A nanobody against a Vibrio DUF4178 domain-containing protein

How does a binder cover exposed hydrophobic side chains when charged ones lie right beside them? That is the problem posed by this site on the DUF4178 domain-containing protein from Vibrio, where isoleucines, phenylalanines and a proline sit among lysines and acidic residues. All structures and binding outcomes here are computed, and none is measured.

The target sequence is: MKIISPIITSNTRKTEFLILKELKLRTYSGWEKAFLVCDTDCKRVECYLASDFNTEFSFKKDSTIVVQEHCLSIKHEDCQKWFHTKSNGMYSFITELWIFIEGGFLSGVLYRSVEDDESYVRDSGDFTASFTKK

The starting nanobody is: QVQLQESGGGLVQPGGSLRLSCAASGTTVSSSYMGWYRQAPGKERELVASILNESFIYYAESVEGRFTISRDNVKNTLYLQMNSLKPEDTAMYYCRDFFSYSWGQGTQVTVSS

Co-folded model of the target and the binder:
């Protein structure tokens, strides 16, 4: 289903994005609230701390776009499974993405708990150190 | 399961005011990305307003300055205060939760002299 969605613009890069989801991002401080965005073609996915979001983005006045309603809507049965080494919890790998932190981008992973369907992001190195592929 | 129920529509004269409510269950309104859409007969559904947080709010140009989106965490309810209503605001109004892709059933607003 296609819907009309508002466009946000990166204040520094002037590129256009859609807000997709709230989730938790792993940082040095633990888990922090974050927002997931994608470009209007859904080719570049980025994650931003909620505390940085209003500084990094603005709504594009008078501008909306028709999008597919379920961008990045992926079911658990269609995902590669990973187990968290410490807890043995099972998670679905959703996609790689870019994490904006401390003024720059680093590589990260979006994954989702099979048990409670909650979504998380952490840097790629931390993910491969903390999870075992099945 | 997210459920959204709109209310507060009705018949009003031009220049009047209405306050729409969207009561939610299965989601927390104050921590979700929420919005209002409207659809006039024979037209496409259009975005009216959306709220991510109190400092990140979108309004369509046609309603900016007249409509105010807000939410009440205690009642878990999204609001649309509509002032200075015009005949062209006549439509079915829908509440949406963007993060769960959920829609309400709609409430009718009719502005006529």
């Amino acid at each position: 289903m296609k819907i009309i969605s508002p466009i946000i613009t990166s204040n520094t890069r002037k590129t256009e994005f859609l807000i997709l989801k709230e989730l938790k991002l792993r940082t040095y401080s633990g888990w922090e609230k974050a927002f997931l965005v994608c470009d209007t073609d859904c080719k570049r996915v980025e994650c931003y701390l909620a505390s940085d979001f209003n500084t990094e983005f603005s709504f594009k006045k008078d501008s909306t776009i028709v999008v597919q309603e379920h961008c990045l809507s992926i079911k658990h049965e269609d995902c590669q499974k990973w187990f968290h080494t410490k807890s043995n919890g099972m998670y679905s790998f959703i996609t790689e993405l870019w994490i904006f932190i401390e003024g720059g981008f680093l590589s990260g992973v979006l994954y989702r708990s099979v048990e409670d369907d909650e979504s998380y992001v952490r840097d790629s190195g931390d993910f491969t150190a903390s999870f075992t592929k099945k | 399961q997210v459920q959204l129920q709109e209310s507060g529509g009705g018949l009003v004269q031009p220049g009047g005011s209405l306050r729409l409510s969207c009561a939610a269950s299965g989601t927390t309104v104050s921590s979700s990305y929420m919005g209002w859409y409207r659809q006039a007969p024979g037209k496409e559904r259009e975005l009216v307003a959306s709220i991510l947080n109190e400092s990140f709010i979108y309004y369509a140009e046609s309603v900016e300055g007249r409509f105010t989106i807000s939410r009440d965490n205690v009642k878990n309810t999204l609001y649309l205060q509509m002032n200075s209503l015009k005949p062209e605001d006549t439509a079915m109004y829908y509440c949406r939760d963007f993060f769960s892709y959920s829609w309400g059933q709609g409430t009718q607003v009719t502005v006529s002299s």

Residues are numbered sequentially along each chain, without an antibody numbering scheme. Each step makes substitutions in the binder and is compared with the parent, the best design up to that point.

1. Q: In CDR2, Ile57 grazes the target's Phe59 and Tyr58 rests against it. What happens if we change isoleucine 57 to tyrosine and tyrosine 58 to lysine? A: The variant ranks far lower, and no reliable pose emerges. Replacing a packed ring with a flexible, charged chain is a plausible cause, but the substitutions cannot be judged separately.

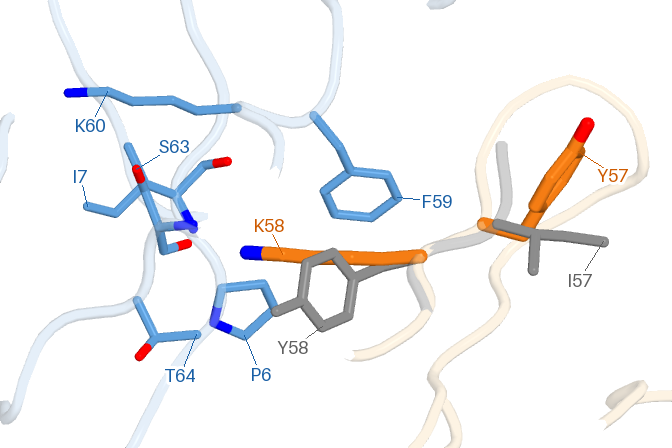
Tyrosine 58 to lysine and isoleucine 57 to tyrosine, overlaid on the parent's pose near target Pro6, Phe59 and Thr64, with old side chains gray, new ones orange and target residues blue. Throughout, dashed lines are the polar contacts of just the one model drawn; some don't hold up in repeat predictions, and the text doesn't count them.

2. Q: What about isoleucine 57 to leucine alone, at that same light contact with target Phe59? A: The two designs rank about level, so the parent stays. Leucine also just brushes Phe59, suggesting that the branching of this peripheral side chain matters little.

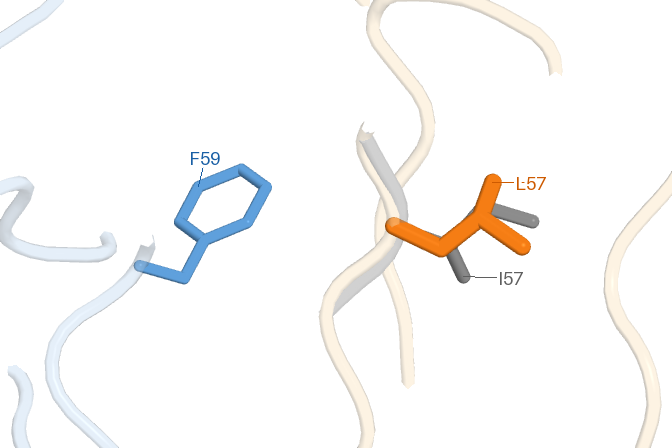
Isoleucine 57 to leucine, beside target Phe59.

3. Q: The binder's Phe56, in CDR2, lies against target Ile8, Phe53, Asn54, Phe57, Ser58 and Phe59. How does phenylalanine 56 to arginine fare? A: It underperforms badly in silico and yields no dependable pose. This largely hydrophobic patch probably suits an aromatic ring and offers little to compensate for burying a charge.

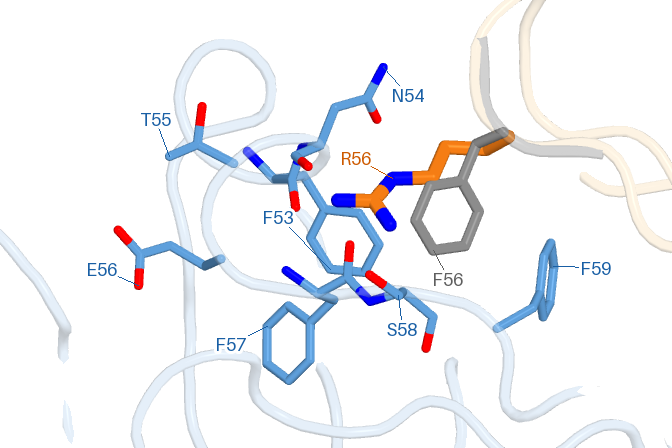
Phenylalanine 56 to arginine, overlaid on the parent's pose among target residues Phe53 to Phe59.

4. Q: In CDR1, Tyr33 packs against target Ile19. What follows from tyrosine 33 to arginine? A: This is expected to be a much weaker binder, and it cannot be placed with confidence. Arginine is long enough, but its charged tip is presumably a poor partner for isoleucine.

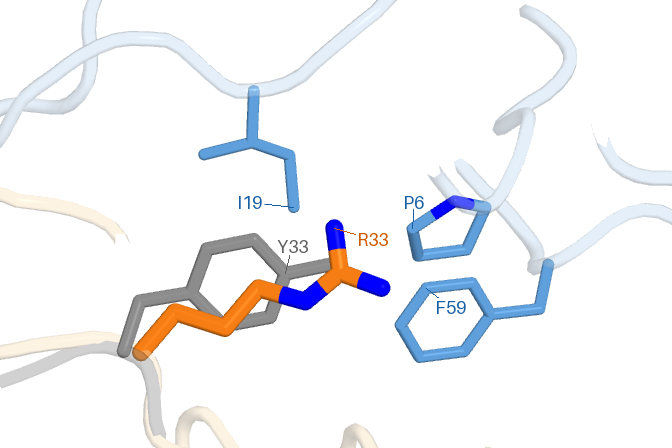
Tyrosine 33 to arginine, overlaid on the parent's pose near target Pro6, Ile19 and Phe59.

5. Q: In CDR3, Phe99 covers target Ile19, Leu20, Lys21, Glu22 and Phe35, while Tyr101 meets Glu69 and His70. Suppose we change phenylalanine 99 to tryptophan and tyrosine 101 to glutamate? A: The pair outperforms the parent in silico, and both are carried forward. Trp99 keeps those contacts except Leu20 and adds a hydrogen bond to Glu22. Glu101 has no stable partner, and the binder's Arg96 now lies against target Ile3. A larger ring with a hydrogen-bond donor may suit this mixed surface, though neither substitution can be credited alone.

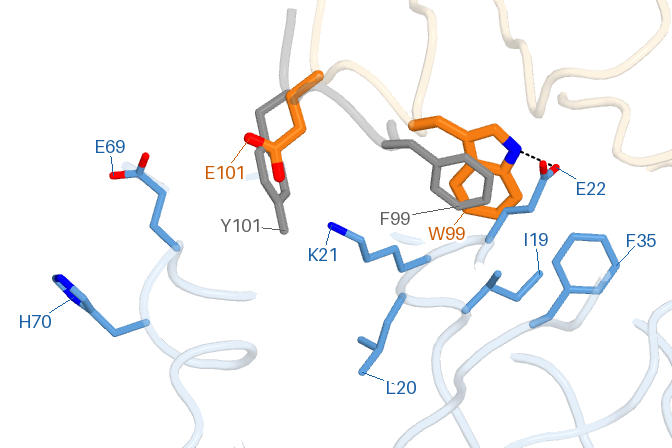
Phenylalanine 99 to tryptophan and tyrosine 101 to glutamate, with target Ile19 to Glu22, Phe35, Glu69 and His70.

6. Q: The binder's Tyr33 now touches target Ile19 and Phe59, and its Tyr58 touches Pro6, Phe59 and Thr64. What do tyrosine 33 to lysine and tyrosine 58 to phenylalanine do together? A: The ranking drops steeply, and the modelled pose is uncertain. Lysine echoes the arginine of step 4, which makes it the likelier cause, but we cannot tell whether the lost hydroxyl at 58 also matters.

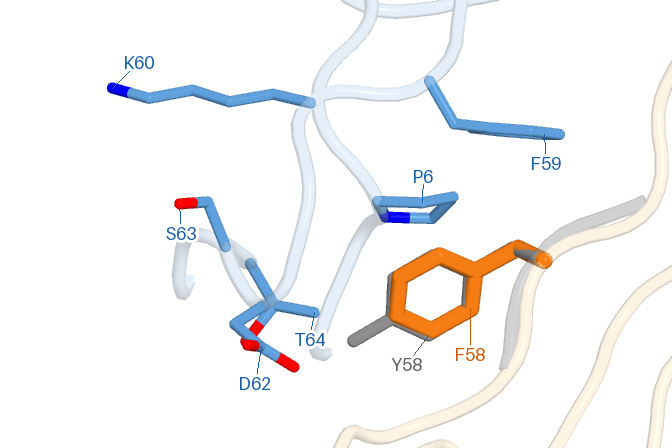
Tyrosine 58 to phenylalanine, overlaid on the parent's pose near target Pro6, Phe59, Asp62 and Thr64.

7. Q: How does tyrosine 33 to alanine compare, with a small, neutral side chain facing target Ile19 and Phe59? A: It ranks far below the parent, again without a trustworthy pose. Unwanted charge therefore cannot be the whole explanation at 33. Arginine, lysine and alanine all lack the ring, which probably supplies needed packing.

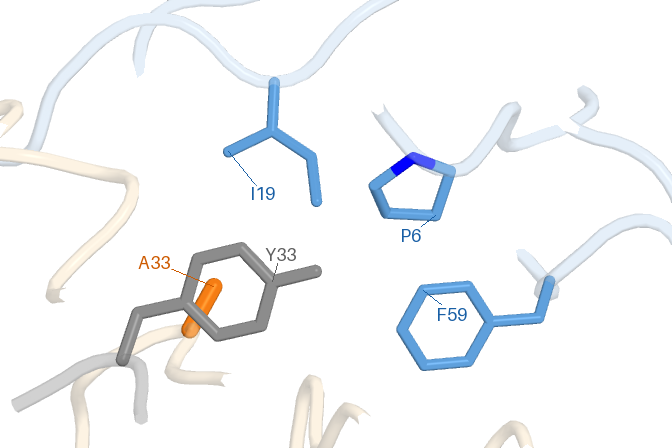
Tyrosine 33 to alanine, near target Pro6, Ile19 and Phe59.

8. Q: Ser55, in CDR2, makes only glancing contact with target Asn54. What comes of serine 55 to glycine? A: The variant is expected to be a stronger binder and becomes the parent. Gly55 is just as lightly engaged, and the hydrogen bond from Trp99 to target Glu22 disappears, so contacts do not explain the gain. Glycine may let the loop turn more comfortably next to the binder's Phe56.

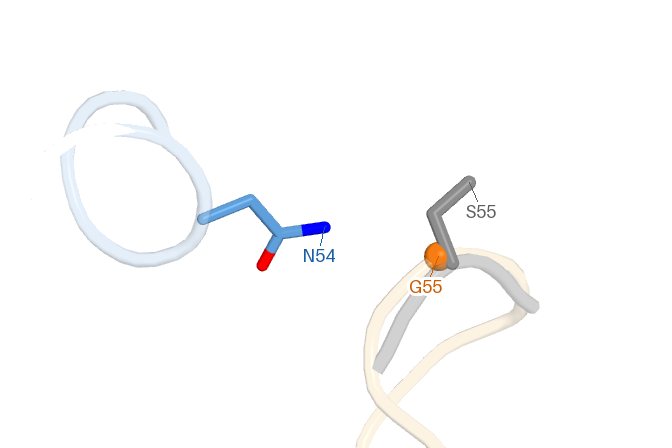
Serine 55 to glycine, beside target Asn54.

9. Q: The binder's Tyr59, in CDR2, has no lasting contact with the target. What is the effect of tyrosine 59 to phenylalanine? A: The ranking is essentially unchanged, and the parent is retained. Phenylalanine finds no partner either, so the hydroxyl appears to contribute little here.

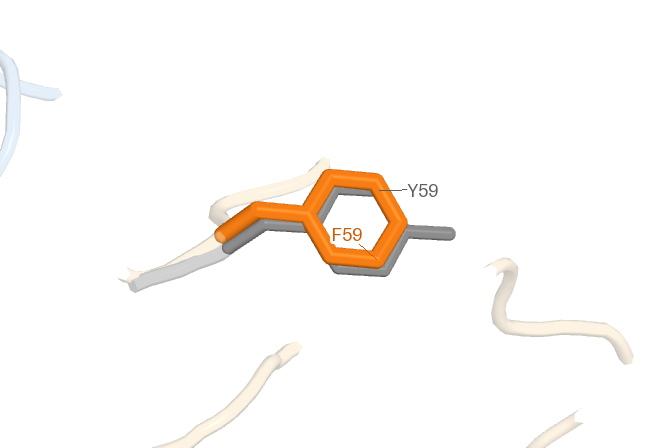
Tyrosine 59 to phenylalanine, with no target residue near enough to be drawn.

10. Q: The binder's Asn53, in CDR2, hydrogen-bonds to target Asn54, and its Trp99 covers Ile19 through Glu22 and Phe35. What if we change asparagine 53 to serine and tryptophan 99 to phenylalanine? A: In silico, the pair underperforms by a wide margin. The shorter Ser53 loses the hydrogen bond and hardly reaches Asn54, whereas Phe99 touches the same residues as tryptophan. The missing bond is the visible difference, but the smaller ring could share the cost.

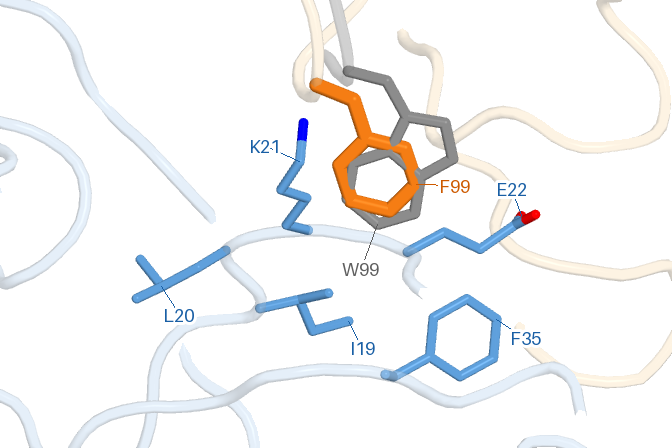
Tryptophan 99 to phenylalanine, against target Ile19 to Glu22 and Phe35.

11. Q: With the binder's Gly55 skimming target Asn54, how does glycine 55 to alanine turn out? A: It ranks much lower. Alanine skims Asn54 too, and the binder's Arg96 even gains a salt bridge to target Glu69, so the contacts leave the loss unexplained. Glycine beats both serine and alanine here, which would fit a backbone conformation that is easiest without a side chain.

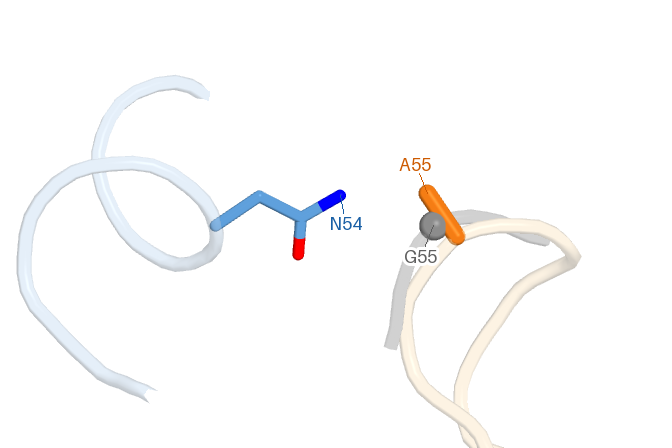
Glycine 55 to alanine, beside target Asn54.

12. Q: Ser50, in CDR2, lies just within reach of target Pro6 and Phe59. Where does serine 50 to threonine leave us? A: The design ranks higher, and threonine is carried forward. Thr50 packs against Pro6, its extra methyl group probably filling space beside the proline ring. Elsewhere, the binder's Trp99 gains a backbone hydrogen bond to target Lys21, and framework Trp103 meets target Ile3, perhaps reflecting a snugger overall fit.

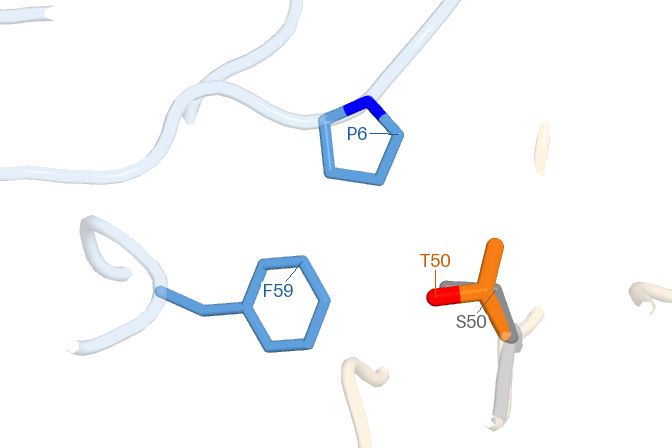
Serine 50 to threonine, near target Pro6 and Phe59.

13. Q: The binder's Phe56 still sits among target Ile8, Phe53, Asn54, Phe57, Ser58 and Phe59. How does phenylalanine 56 to arginine behave in this parent? A: A far weaker binder is expected. The pose shifts, and of those partners Arg56 keeps only Phe59. The hydrogen bonds from binder Asn53 to target Asn54 and from binder Trp99 to target Lys21 both vanish, suggesting that the ring helps position the whole nanobody.

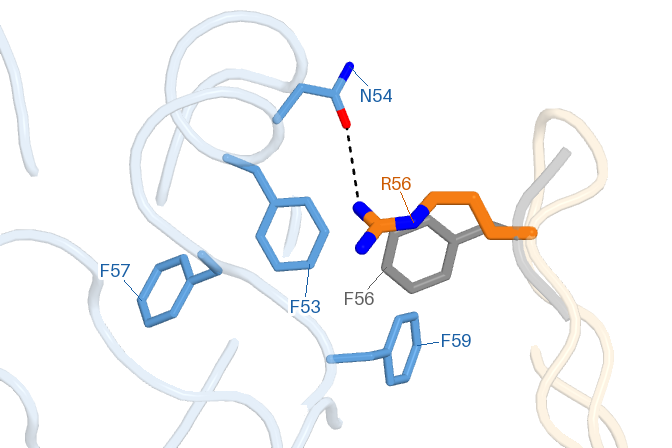
Phenylalanine 56 to arginine, with the parent overlaid on the new pose near target Phe53, Asn54, Phe57 and Phe59.

14. Q: The binder's Tyr58 now spans target Pro6, Phe59, Asp62 and Thr64. What should we expect from tyrosine 58 to arginine? A: It falls far behind the parent in the ranking. Arg58 retains only Phe59 and forms no salt bridge with Asp62. Binder Trp99 also loses its bond to target Lys21, and Trp103 its contact with target Met1. A flexible chain apparently cannot replace the ring's broad face.

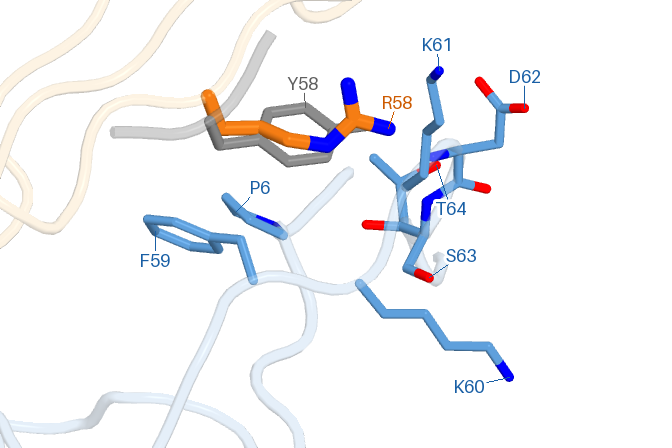
Tyrosine 58 to arginine, near target Pro6 and Phe59 to Thr64.

15. Q: And tyrosine 58 to asparagine, a short, neutral amide where the ring meets target Pro6, Phe59, Asp62 and Thr64? A: The variant heavily underperforms in silico. Asn58 touches only Phe59, the bond from binder Trp99 to target Lys21 goes, and Trp103 leaves both Met1 and Ile3 of the target. Since charged and neutral replacements shed the same local contacts, lost ring packing is the likely common cause.

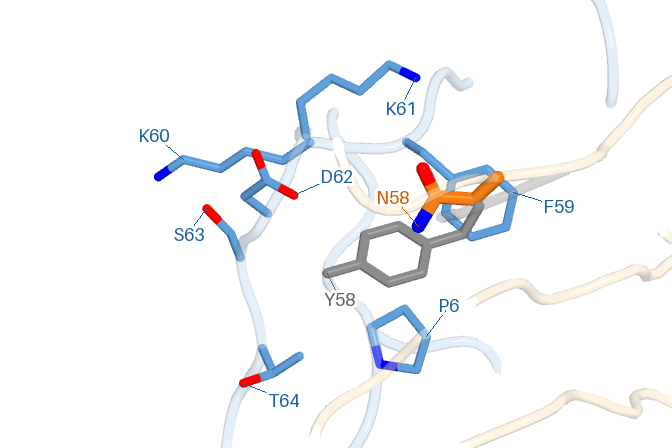
Tyrosine 58 to asparagine, near target Pro6 and Phe59 to Thr64.

16. Q: Phe98, in CDR3, lay against target Pro6 at the start and now only brushes Ser5. What does phenylalanine 98 to aspartate do? A: It is expected to be a much weaker binder, with no convincing pose. So light a contact does not account for that. The ring may support CDR3 itself, or a carboxylate may be costly to bury near target Ile19 and Leu20.

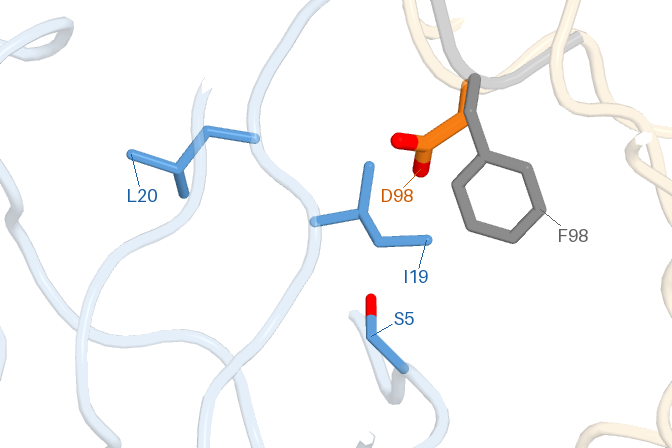
Phenylalanine 98 to aspartate, overlaid on the parent's pose near target Ser5, Ile19 and Leu20.

The best design overall comes from step 12. It carries Thr50, Gly55, Trp99 and Glu101, ranks far higher than the start, and has a confidently predicted interface.

Its sequence is: QVQLQESGGGLVQPGGSLRLSCAASGTTVSSSYMGWYRQAPGKERELVATILNEGFIYYAESVEGRFTISRDNVKNTLYLQMNSLKPEDTAMYYCRDFWSESWGQGTQVTVSS

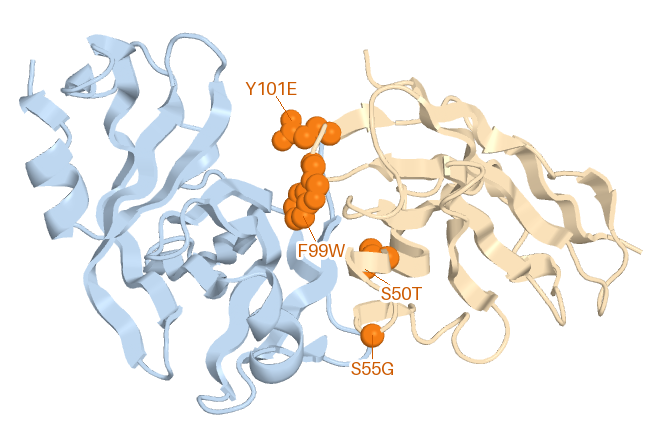
The final complex, with the target pale blue, the binder pale orange and side chains that differ from the start as orange spheres.

What does this target want from a binder? The predictions favor aromatic rings over its hydrophobic surface: Phe56 against target Ile8, Phe53, Phe57 and Phe59, Tyr58 against target Pro6 and Phe59, and Tyr33 against target Ile19. They also favor keeping the binder's Phe98, despite its slight contact. Trp99 covers target Ile19, Lys21, Glu22 and Phe35, although its advantage is never tested alone.

Around those rings, the predictions favor threonine at 50 to pack against target Pro6, glycine at 55 and, less certainly, asparagine at 53 to hydrogen-bond with target Asn54. Framework residues left untested extend the modelled interface, with Tyr37 on target Ile4, Leu47 on Pro6, Trp103 on Met1 and Ile3, and Glu44 paired with Lys2. Conservative substitutions at binder positions 57 and 59 make little difference. The changes to avoid are charged or small side chains in place of the rings at 33, 56, 58 and 98, and alanine at 55.